# Nanobody mutants against a dCMP deaminase family protein

This site poses a mixed chemical problem. A helix lies beside a β-strand, placing hydrophobic side chains among glutamates and exposed backbone groups, so a binder has to cover nonpolar surface without leaving polar groups unpaired. The target is a dCMP deaminase family protein from a Neisseriaceae bacterium. All structures and binding effects here come from computation, and none is an experimental finding.

Target sequence: MEYQQKWDQRLLDMAQFVSGWSKDPSTQVGAVIVDEDNRIVSVGYNGFAKKVKDCKNRLNNRDIKYKMIVHGEINAILFANKSTKGCTLYTYPFMPCSNCAPIIINSGIKRVVSYLDNNPRWTESFKLSTEQFSEAEVELILVERKKS

Starting nanobody: QVQLQESGGGLVQAGGSLRLSCAASERTSSVLAVGWFRQGPGKEREFAAAIDFVFDFTYYADSVKGRFTISRDNDKNTVYLQMNSLKPDDTAVYYCAAAKYFSTRGYSLEEAYDYWGQGTQVTVSS

Predicted complex (target, then binder):
């Protein structure tokens, strides 16, 4: 437990770093996928699909953005060069939403690690994600952010 | 730093009920789950029930499912274990434990818990 907790923190820090690559003006999401040996399989961040124009009028229009954006964890799965079966997914700044959870499950990811988030806007989505992960035997781990 | 105190143990006849309490010495935002473990005479300590403080999901060992209910009171910083339909096999020392992080699968593992109480004896007579 203590050994993996140190690696979990390192890889959450990496997910935070990756999140800074997102052009989303409101919520920047980073994702890192590792194998059983903590070797990096893939990274991803939220954005429009490759070659789709991510101009300001689309990114600043919430209705358009929500319909066109690909979530960072989904991009990490899609960009992986090998199977994500048995892998661990790290997401920043918060856990996967209820729409991403079934895709994560079907990718064969066995463990998801994220920071605890108390934003009431997303509580129902995160609760539904947790139920799906639990039923599918995917471990969800939520950690508190360090105070700095 | 978190100190846990169990209470509510005692002697009860089979079929009876008890409610255990687990009180923390102070409120702390660093605790994200509480579990109950028990150790019967001559047995290894085993998981009984847990509650997470993130979504209030509850978890139960198969041996207690349907008879035990875990709950909490955030205002009093206290977790309860309501034990109904008690059997002689439920005789054990009951320990509460607290974890600093949330895990949907680690809740039954003793190593997932960072703080432990002293235990309270429950004895179920036939």
């Amino acid at each position: 437990m203590e050994y993996q907790q140190k690696w979990d923190q390192r890889l959450l820090d990496m997910a935070q770093f990756v999140s800074g690559w997102s052009k989303d003006p409101s919520t920047q999401v980073g994702a890192v996928i590792v194998d059983e040996d903590n070797r990096i399989v893939s990274v991803g961040y939220n954005g429009f699909a490759k070659k789709v124009k991510d101009c300001k009028n689309r990114l600043n229009n919430r209705d358009i953005k929500y319909k066109m954006i690909v979530h960072g964890e989904i991009n990490a799965i899609l960009f992986a060069n090998k199977s994500t079966k048995g892998c661990t997914l790290y997401t920043y700044p918060f856990m996967p939403c209820s729409n991403c959870a079934p895709i994560i499950i079907n990718s064969g990811i066995k463990r998801v690690v994220s920071y605890l988030d108390n934003n009431p806007r997303w509580t129902e989505s995160f609760k539904l994600s947790t139920e799906q992960f639990s039923e599918a035997e995917v471990e969800l781990i939520l950690v508190e952010r360090k105070k700095s | 730093q978190v100190q846990l105190q169990e209470s509510g143990g005692g002697l009860v006849q089979a079929g009876g009920s008890l409610r255990l309490s687990c009180a923390a010495s102070e409120r702390t935002s660093s605790v994200l789950a509480v579990g109950w473990f028990r150790q019967g005479p001559g047995k290894e300590r085993e998981f009984a029930a847990a509650i997470d403080f993130v979504f209030d999901f509850t978890y139960y060992a198969d041996s207690v499912k349907g008879r035990f209910t875990i709950s909490r009171d955030n205002d009093k910083n206290t977790v309860y274990l309501q034990m109904n339909s008690l059997k002689p096999d439920d005789t054990a020392v009951y320990y509460c434990a607290a974890a600093k992080y949330f895990s949907t699968r680690g809740y039954s593992l003793e190593e997932a818990y960072d703080y432990w109480g002293q235990g309270t004896q429950v004895t179920v007579s036939s």

Numbering is sequential along each chain and follows no antibody scheme. At the outset, the nanobody's CDR2 sets Phe55 and Phe57 against the target helix bearing Phe126, Lys127 and Thr130. In CDR3, Phe102 and Thr104 form backbone hydrogen bonds with target strand residues Leu142 and Leu140, respectively. Each mutant is compared with the parent sequence, meaning the best design up to that point.

## F57W

F57W is predicted to be tolerated, with essentially no change. In CDR2, Phe57 rests on target Lys127, Thr130 and Glu131, whereas tryptophan reaches only the latter two. The larger ring seems to offer no net benefit on this polar stretch of helix, and the parent sequence stays.

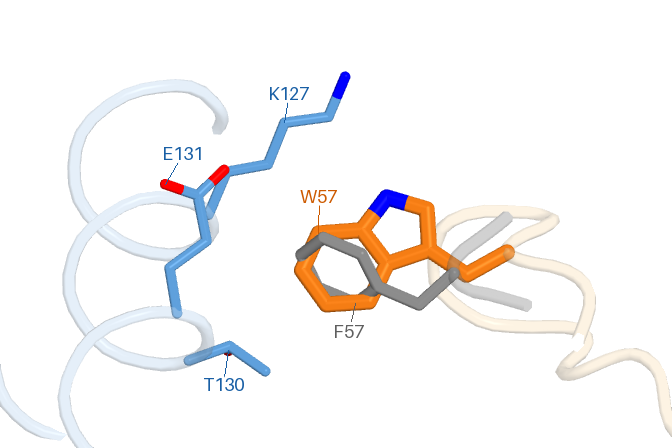
F57W near target Lys127, Thr130 and Glu131, with the old side chain gray, the new one orange and target residues blue. These views use one predicted model apiece and draw its polar contacts as dashes; some don't hold up in repeat predictions, and the text doesn't count them.

## F55W+F57Y

Together, F55W+F57Y are expected to enhance affinity. Trp55 keeps the phenylalanine's contacts with target Phe126, Lys127 and Thr130, extends to Thr123 and hydrogen-bonds to Thr130. Tyr57 still leans on Lys127, but trades its other packing for a hydrogen bond to Glu131. Both new rings carry a polar group, which plausibly suits this partly polar helix, though the mutant cannot divide the credit between them. It becomes the parent sequence.

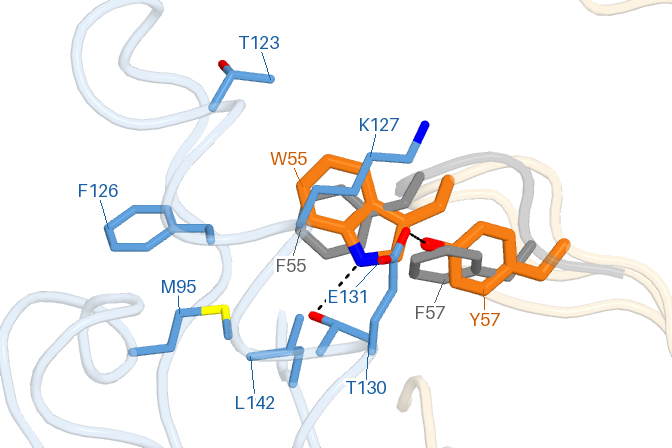
F55W+F57Y with target Thr123, Phe126, Lys127, Thr130 and Glu131.

## L32W

L32W is predicted to be damaging and is not kept. Leu32, in CDR1, touches target Leu116, Val143 and Glu144. Tryptophan loses Val143, and the binder's Val54 parts from target Leu142, suggesting that the bulky ring disturbs the packing around it.

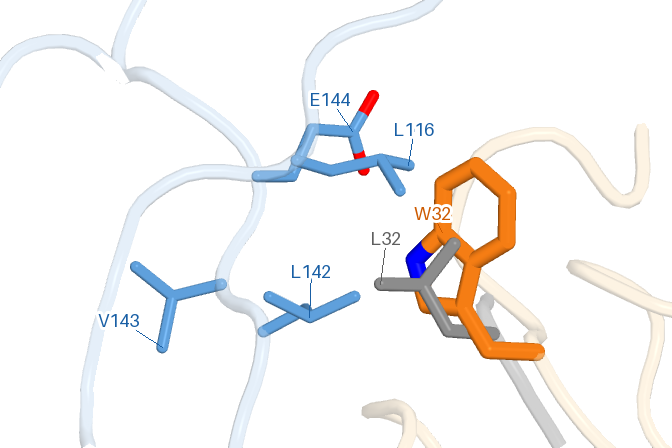
L32W beside target Leu116, Leu142, Val143 and Glu144.

## F102G

With F102G, affinity is expected to fall sharply. Phe102 packs against target Thr130 and Leu142 while pairing with the Leu142 backbone, but the glycine mutant cannot be placed reliably on the target. Glycine removes the hydrophobic ring and probably loosens CDR3 as well. Phe102 stays.

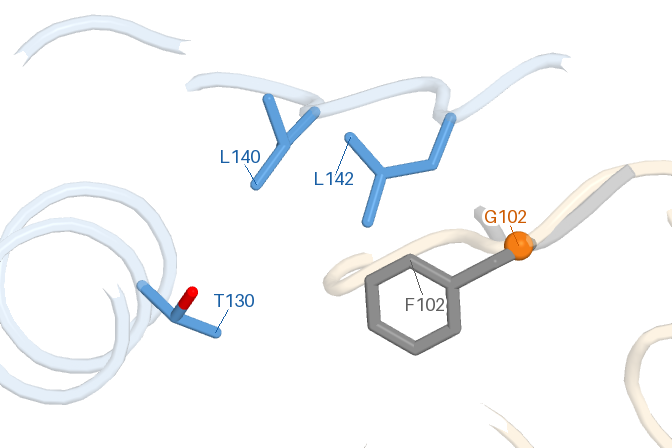
F102G with target Thr130, Leu140 and Leu142.

## E111K

E111K is predicted to be advantageous. Glu111, in CDR3, lies against target Met1, which lysine only grazes. Elsewhere, the binder's Thr104 gains packing on target Ser134 and Leu140 and a hydrogen bond to the Val138 backbone, while Val54 loses target Leu142. The charge reversal may ease repulsion from this glutamate-rich site, but the contacts at position 111 do not explain the gain. Lys111 joins the parent sequence.

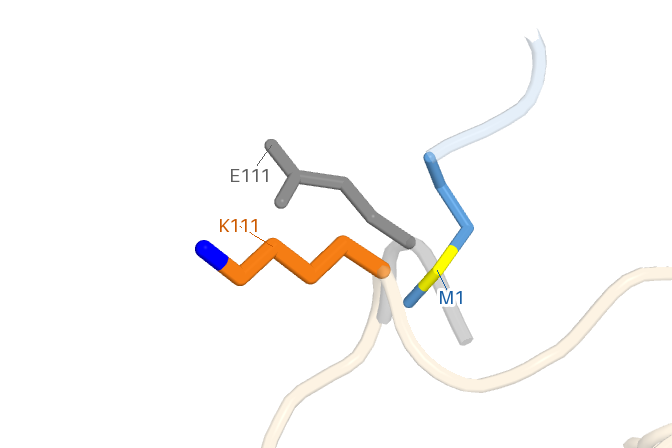
E111K next to target Met1.

## W55F

The reversion W55F is expected to reduce affinity. Phenylalanine still covers target Phe126, Lys127 and Thr130, but gives up Thr123 and the Thr130 hydrogen bond. This isolates a contribution from Trp55, probably through its longer reach and indole NH, and the tryptophan is retained.

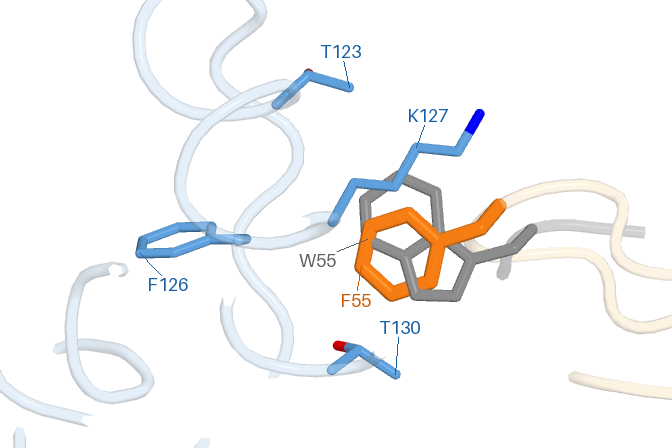
W55F against target Thr123, Phe126, Lys127 and Thr130.

## K100A

K100A is predicted to be damaging, so Lys100 remains. This CDR3 lysine only brushes target Gln5, and alanine has similarly faint contact with Leu142 and Glu144. However, the binder's Phe102 loses its packing on target Thr130 and Leu142, and a new hydrogen bond from Tyr101 to target Asp8 does not compensate. Lys100 may act indirectly, by supporting the loop's shape.

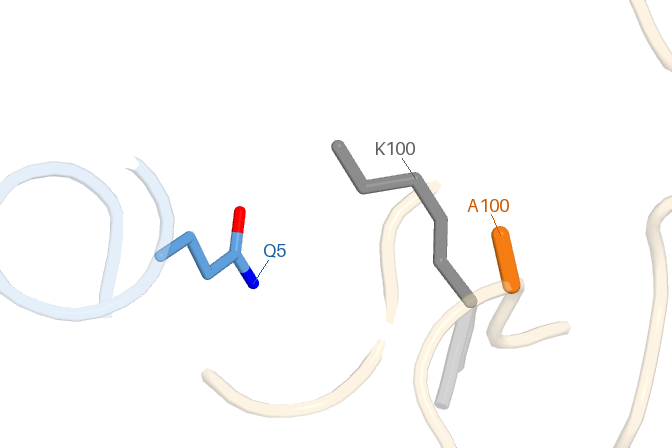
K100A near target Gln5.

## S103W

A reduction in affinity is expected for S103W, which is set aside. Ser103 hydrogen-bonds to target Glu139, and tryptophan exchanges that bond for packing on Met1 and Ile141. The binder's Thr104 and Arg105 also lose hydrogen bonds to the target backbone at Val138 and Glu137. A small polar residue appears to seat CDR3 better than a large ring.

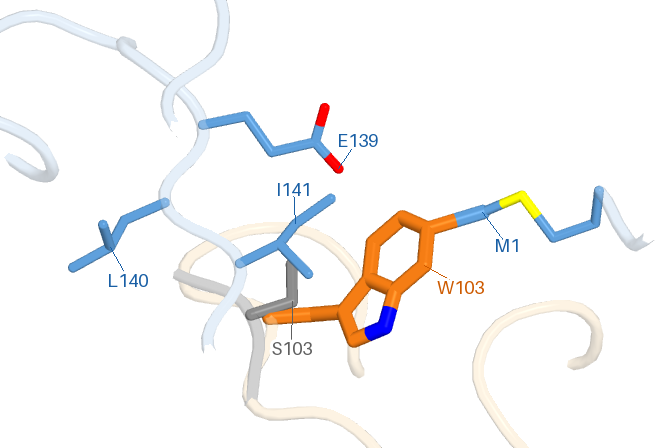
S103W with target Met1, Glu139, Leu140 and Ile141.

## F102L

F102L is predicted to be severely damaging. In the current parent sequence, Phe102 spans target Thr130, Leu140 and Leu142. Leucine keeps the backbone pairing but packs only on Leu142, and the binder's Trp55 and Thr104 lose contacts too. Hydrophobicity alone seems insufficient where a broad, flat ring fits, and the mutation is dropped.

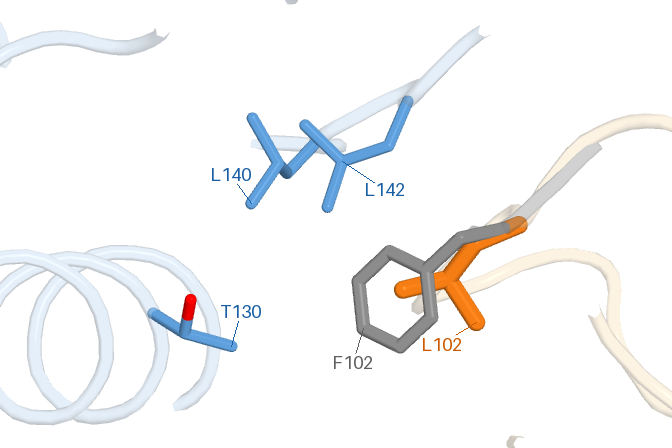
F102L among target Thr130, Leu140 and Leu142.

## W55H

W55H is expected to reduce affinity and is not adopted. Histidine touches target Lys127 and Thr130, but lacks tryptophan's contacts with Thr123 and Phe126 and its hydrogen bond to Thr130. Although it also has a ring NH, it is probably too small to cover this helix face.

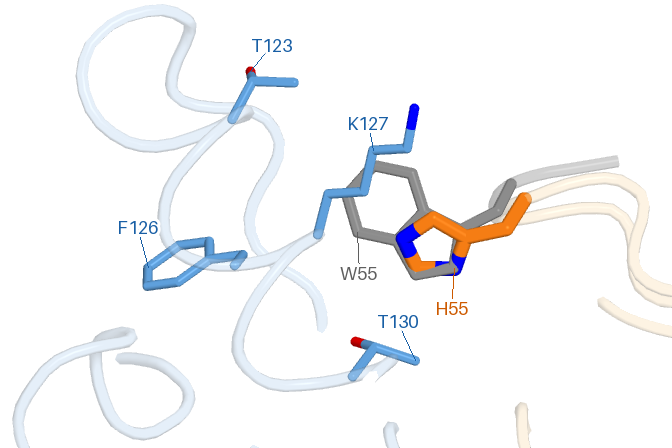
W55H with target Thr123, Phe126, Lys127 and Thr130.

## W55Q

For W55Q, a large loss of affinity is expected. Tryptophan's packing along the target helix gives way to no dependable binding geometry. Glutamine can donate hydrogen bonds, yet fares worse than phenylalanine or histidine, suggesting that aromatic surface is the main requirement. Trp55 stays.

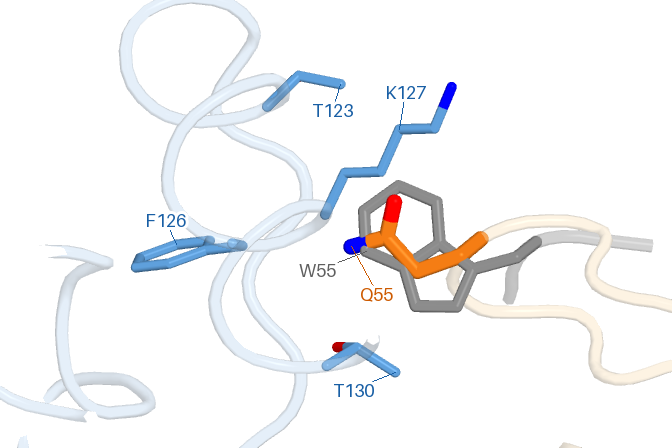
W55Q near target Thr123, Phe126, Lys127 and Thr130.

## T28S+L32I

The CDR1 pair T28S+L32I is predicted to be highly damaging and is discarded. In the parent sequence, Thr28 has no persistent target contact and Leu32 rests on target Glu144, while the mutant's placement is uncertain. These modest contacts do not account for so large a loss. A change in loop shape is possible, but neither mutation can be singled out.

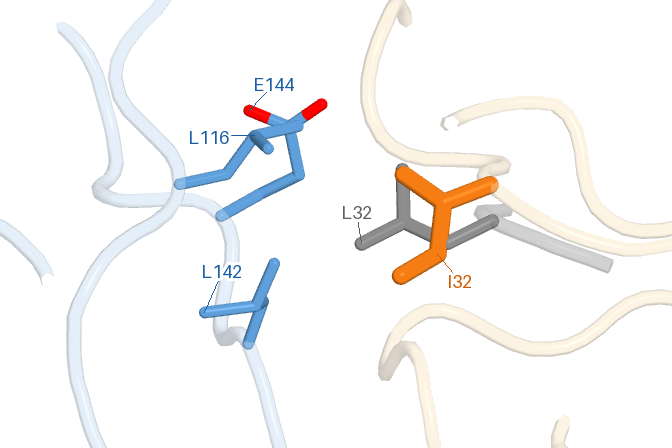
L32I with target Leu116, Leu142 and Glu144.

## F102L+T104V

F102L+T104V is expected to reduce affinity greatly. Besides losing the Phe102 ring, it removes the Thr104 hydroxyl that bonds to the target backbone at Val138 and Leu140, and no reliable complex emerges. Since F102L alone already carries a heavy predicted cost, little can be concluded about valine. Neither is kept.

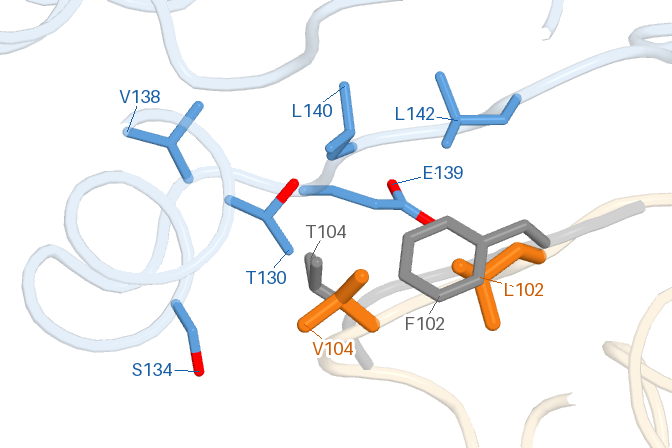
F102L+T104V with target Thr130, Ser134, Val138, Leu140 and Leu142.

## W55H+Y57Q

W55H+Y57Q is predicted to be very damaging, leaving the parent sequence unchanged. Trp55 and Tyr57 both lie on the target helix, sharing Lys127, and their replacements yield no well-defined interface. The loss exceeds that of W55H alone, so the ring at position 57 probably helps, at least once position 55 is weakened.

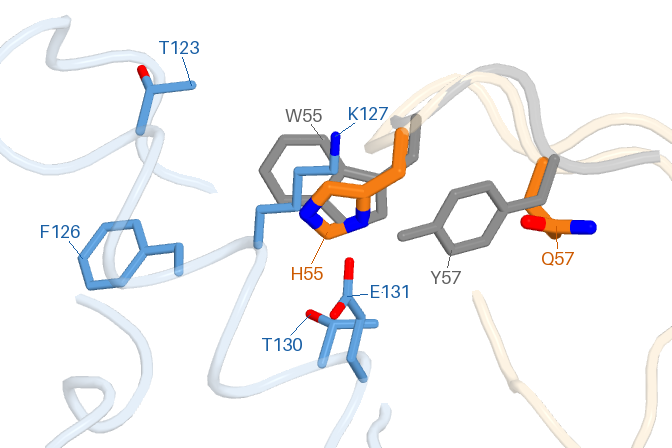
W55H+Y57Q along target Thr123, Phe126, Lys127, Thr130 and Glu131.

## K100S+F102I

Affinity is expected to drop steeply with K100S+F102I. The parent sequence has Lys100 grazing target Gln5 and Phe102 covering Thr130, Leu140 and Leu142, but the mutant's contacts cannot be assigned with confidence. Both positions have already proved sensitive in the models, so either mutation could be responsible. Neither carries forward.

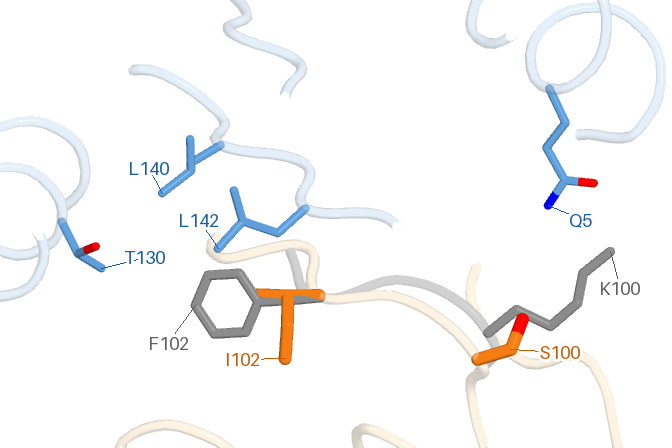
K100S+F102I with target Gln5, Thr130, Leu140 and Leu142.

## T104L

T104L is predicted to be strongly advantageous. Threonine packs on target Ser134 and Leu140 and bonds through its hydroxyl to the Val138 and Leu140 backbone. Leucine gives up those hydroxyl bonds, but keeps the packing and the backbone pairing with Leu140, and also reaches Thr130 and Phe133. The backbones of the binder's Leu104 and Arg105 now hydrogen-bond to target Glu139, while Phe102 loses target Thr130. Filling the hydrophobic space between helix and strand apparently outweighs the lost bonds. This mutant becomes the parent sequence.

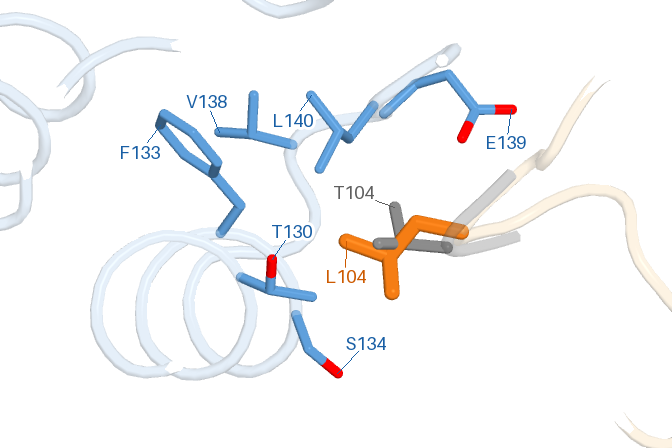
T104L amid target Thr130, Phe133, Ser134, Val138, Glu139 and Leu140.

## G106R+K111Y

G106R+K111Y is expected to reduce affinity and is not retained. Arg106, like glycine, scarcely meets target Glu139, while Tyr111 packs on Met1, which lysine only skims. The contacts leave the loss unexplained. Reduced CDR3 flexibility or removal of the charge at position 111 could contribute, but the two mutations are not separated.

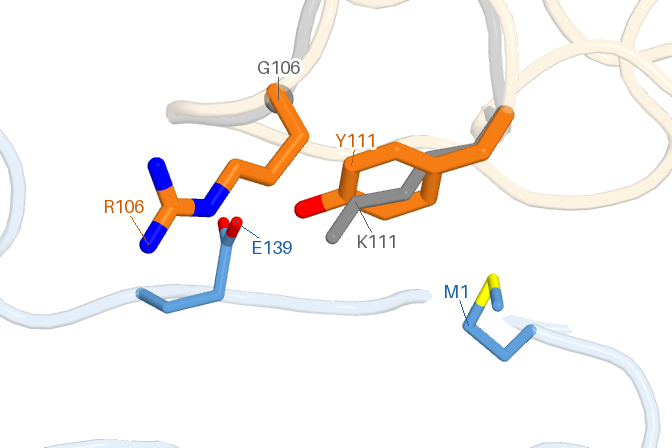
G106R+K111Y near target Met1 and Glu139.

## What the target wants from a binder

The best design carries F55W+F57Y+T104L+E111K. It is predicted to be a large improvement on the start, and its interface is modelled with confidence.

Final nanobody: QVQLQESGGGLVQAGGSLRLSCAASERTSSVLAVGWFRQGPGKEREFAAAIDFVWDYTYYADSVKGRFTISRDNDKNTVYLQMNSLKPDDTAVYYCAAAKYFSLRGYSLEKAYDYWGQGTQVTVSS

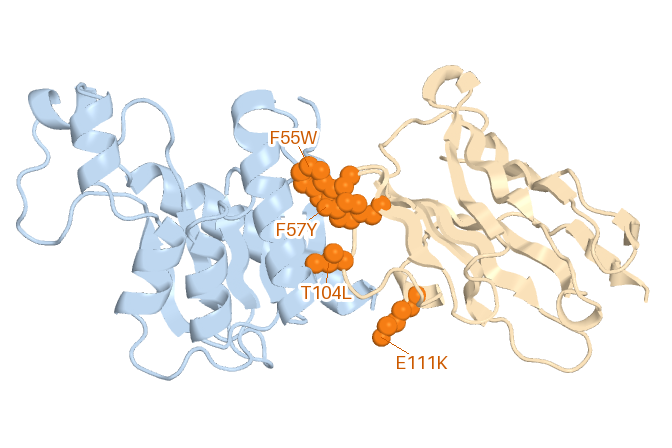
The whole final complex, with the target pale blue, the binder pale orange and the side chains that differ from the start as orange spheres.

On the target helix, the predictions favor a large aromatic at binder position 55, with tryptophan covering Thr123, Phe126, Lys127 and Thr130. Position 57 appears to suit an aromatic too, although tyrosine's separate advantage is unproven.

Along the target strand, they favor CDR3 backbone pairing supported by hydrophobic side chains: phenylalanine at 102 against Leu140 and Leu142, and leucine at 104 reaching across to Phe133. Between them, a small polar Ser103 bonds to target Glu139. Lysines are preferred at binder positions 100 and 111 despite little direct contact. The binder's Val54, Tyr101 and Arg105 also line the interface but remain untested.

The predictions argue against smaller side chains at 55 or 102, tryptophan at 32 or 103, and the assumption that residues making few contacts are safe to change.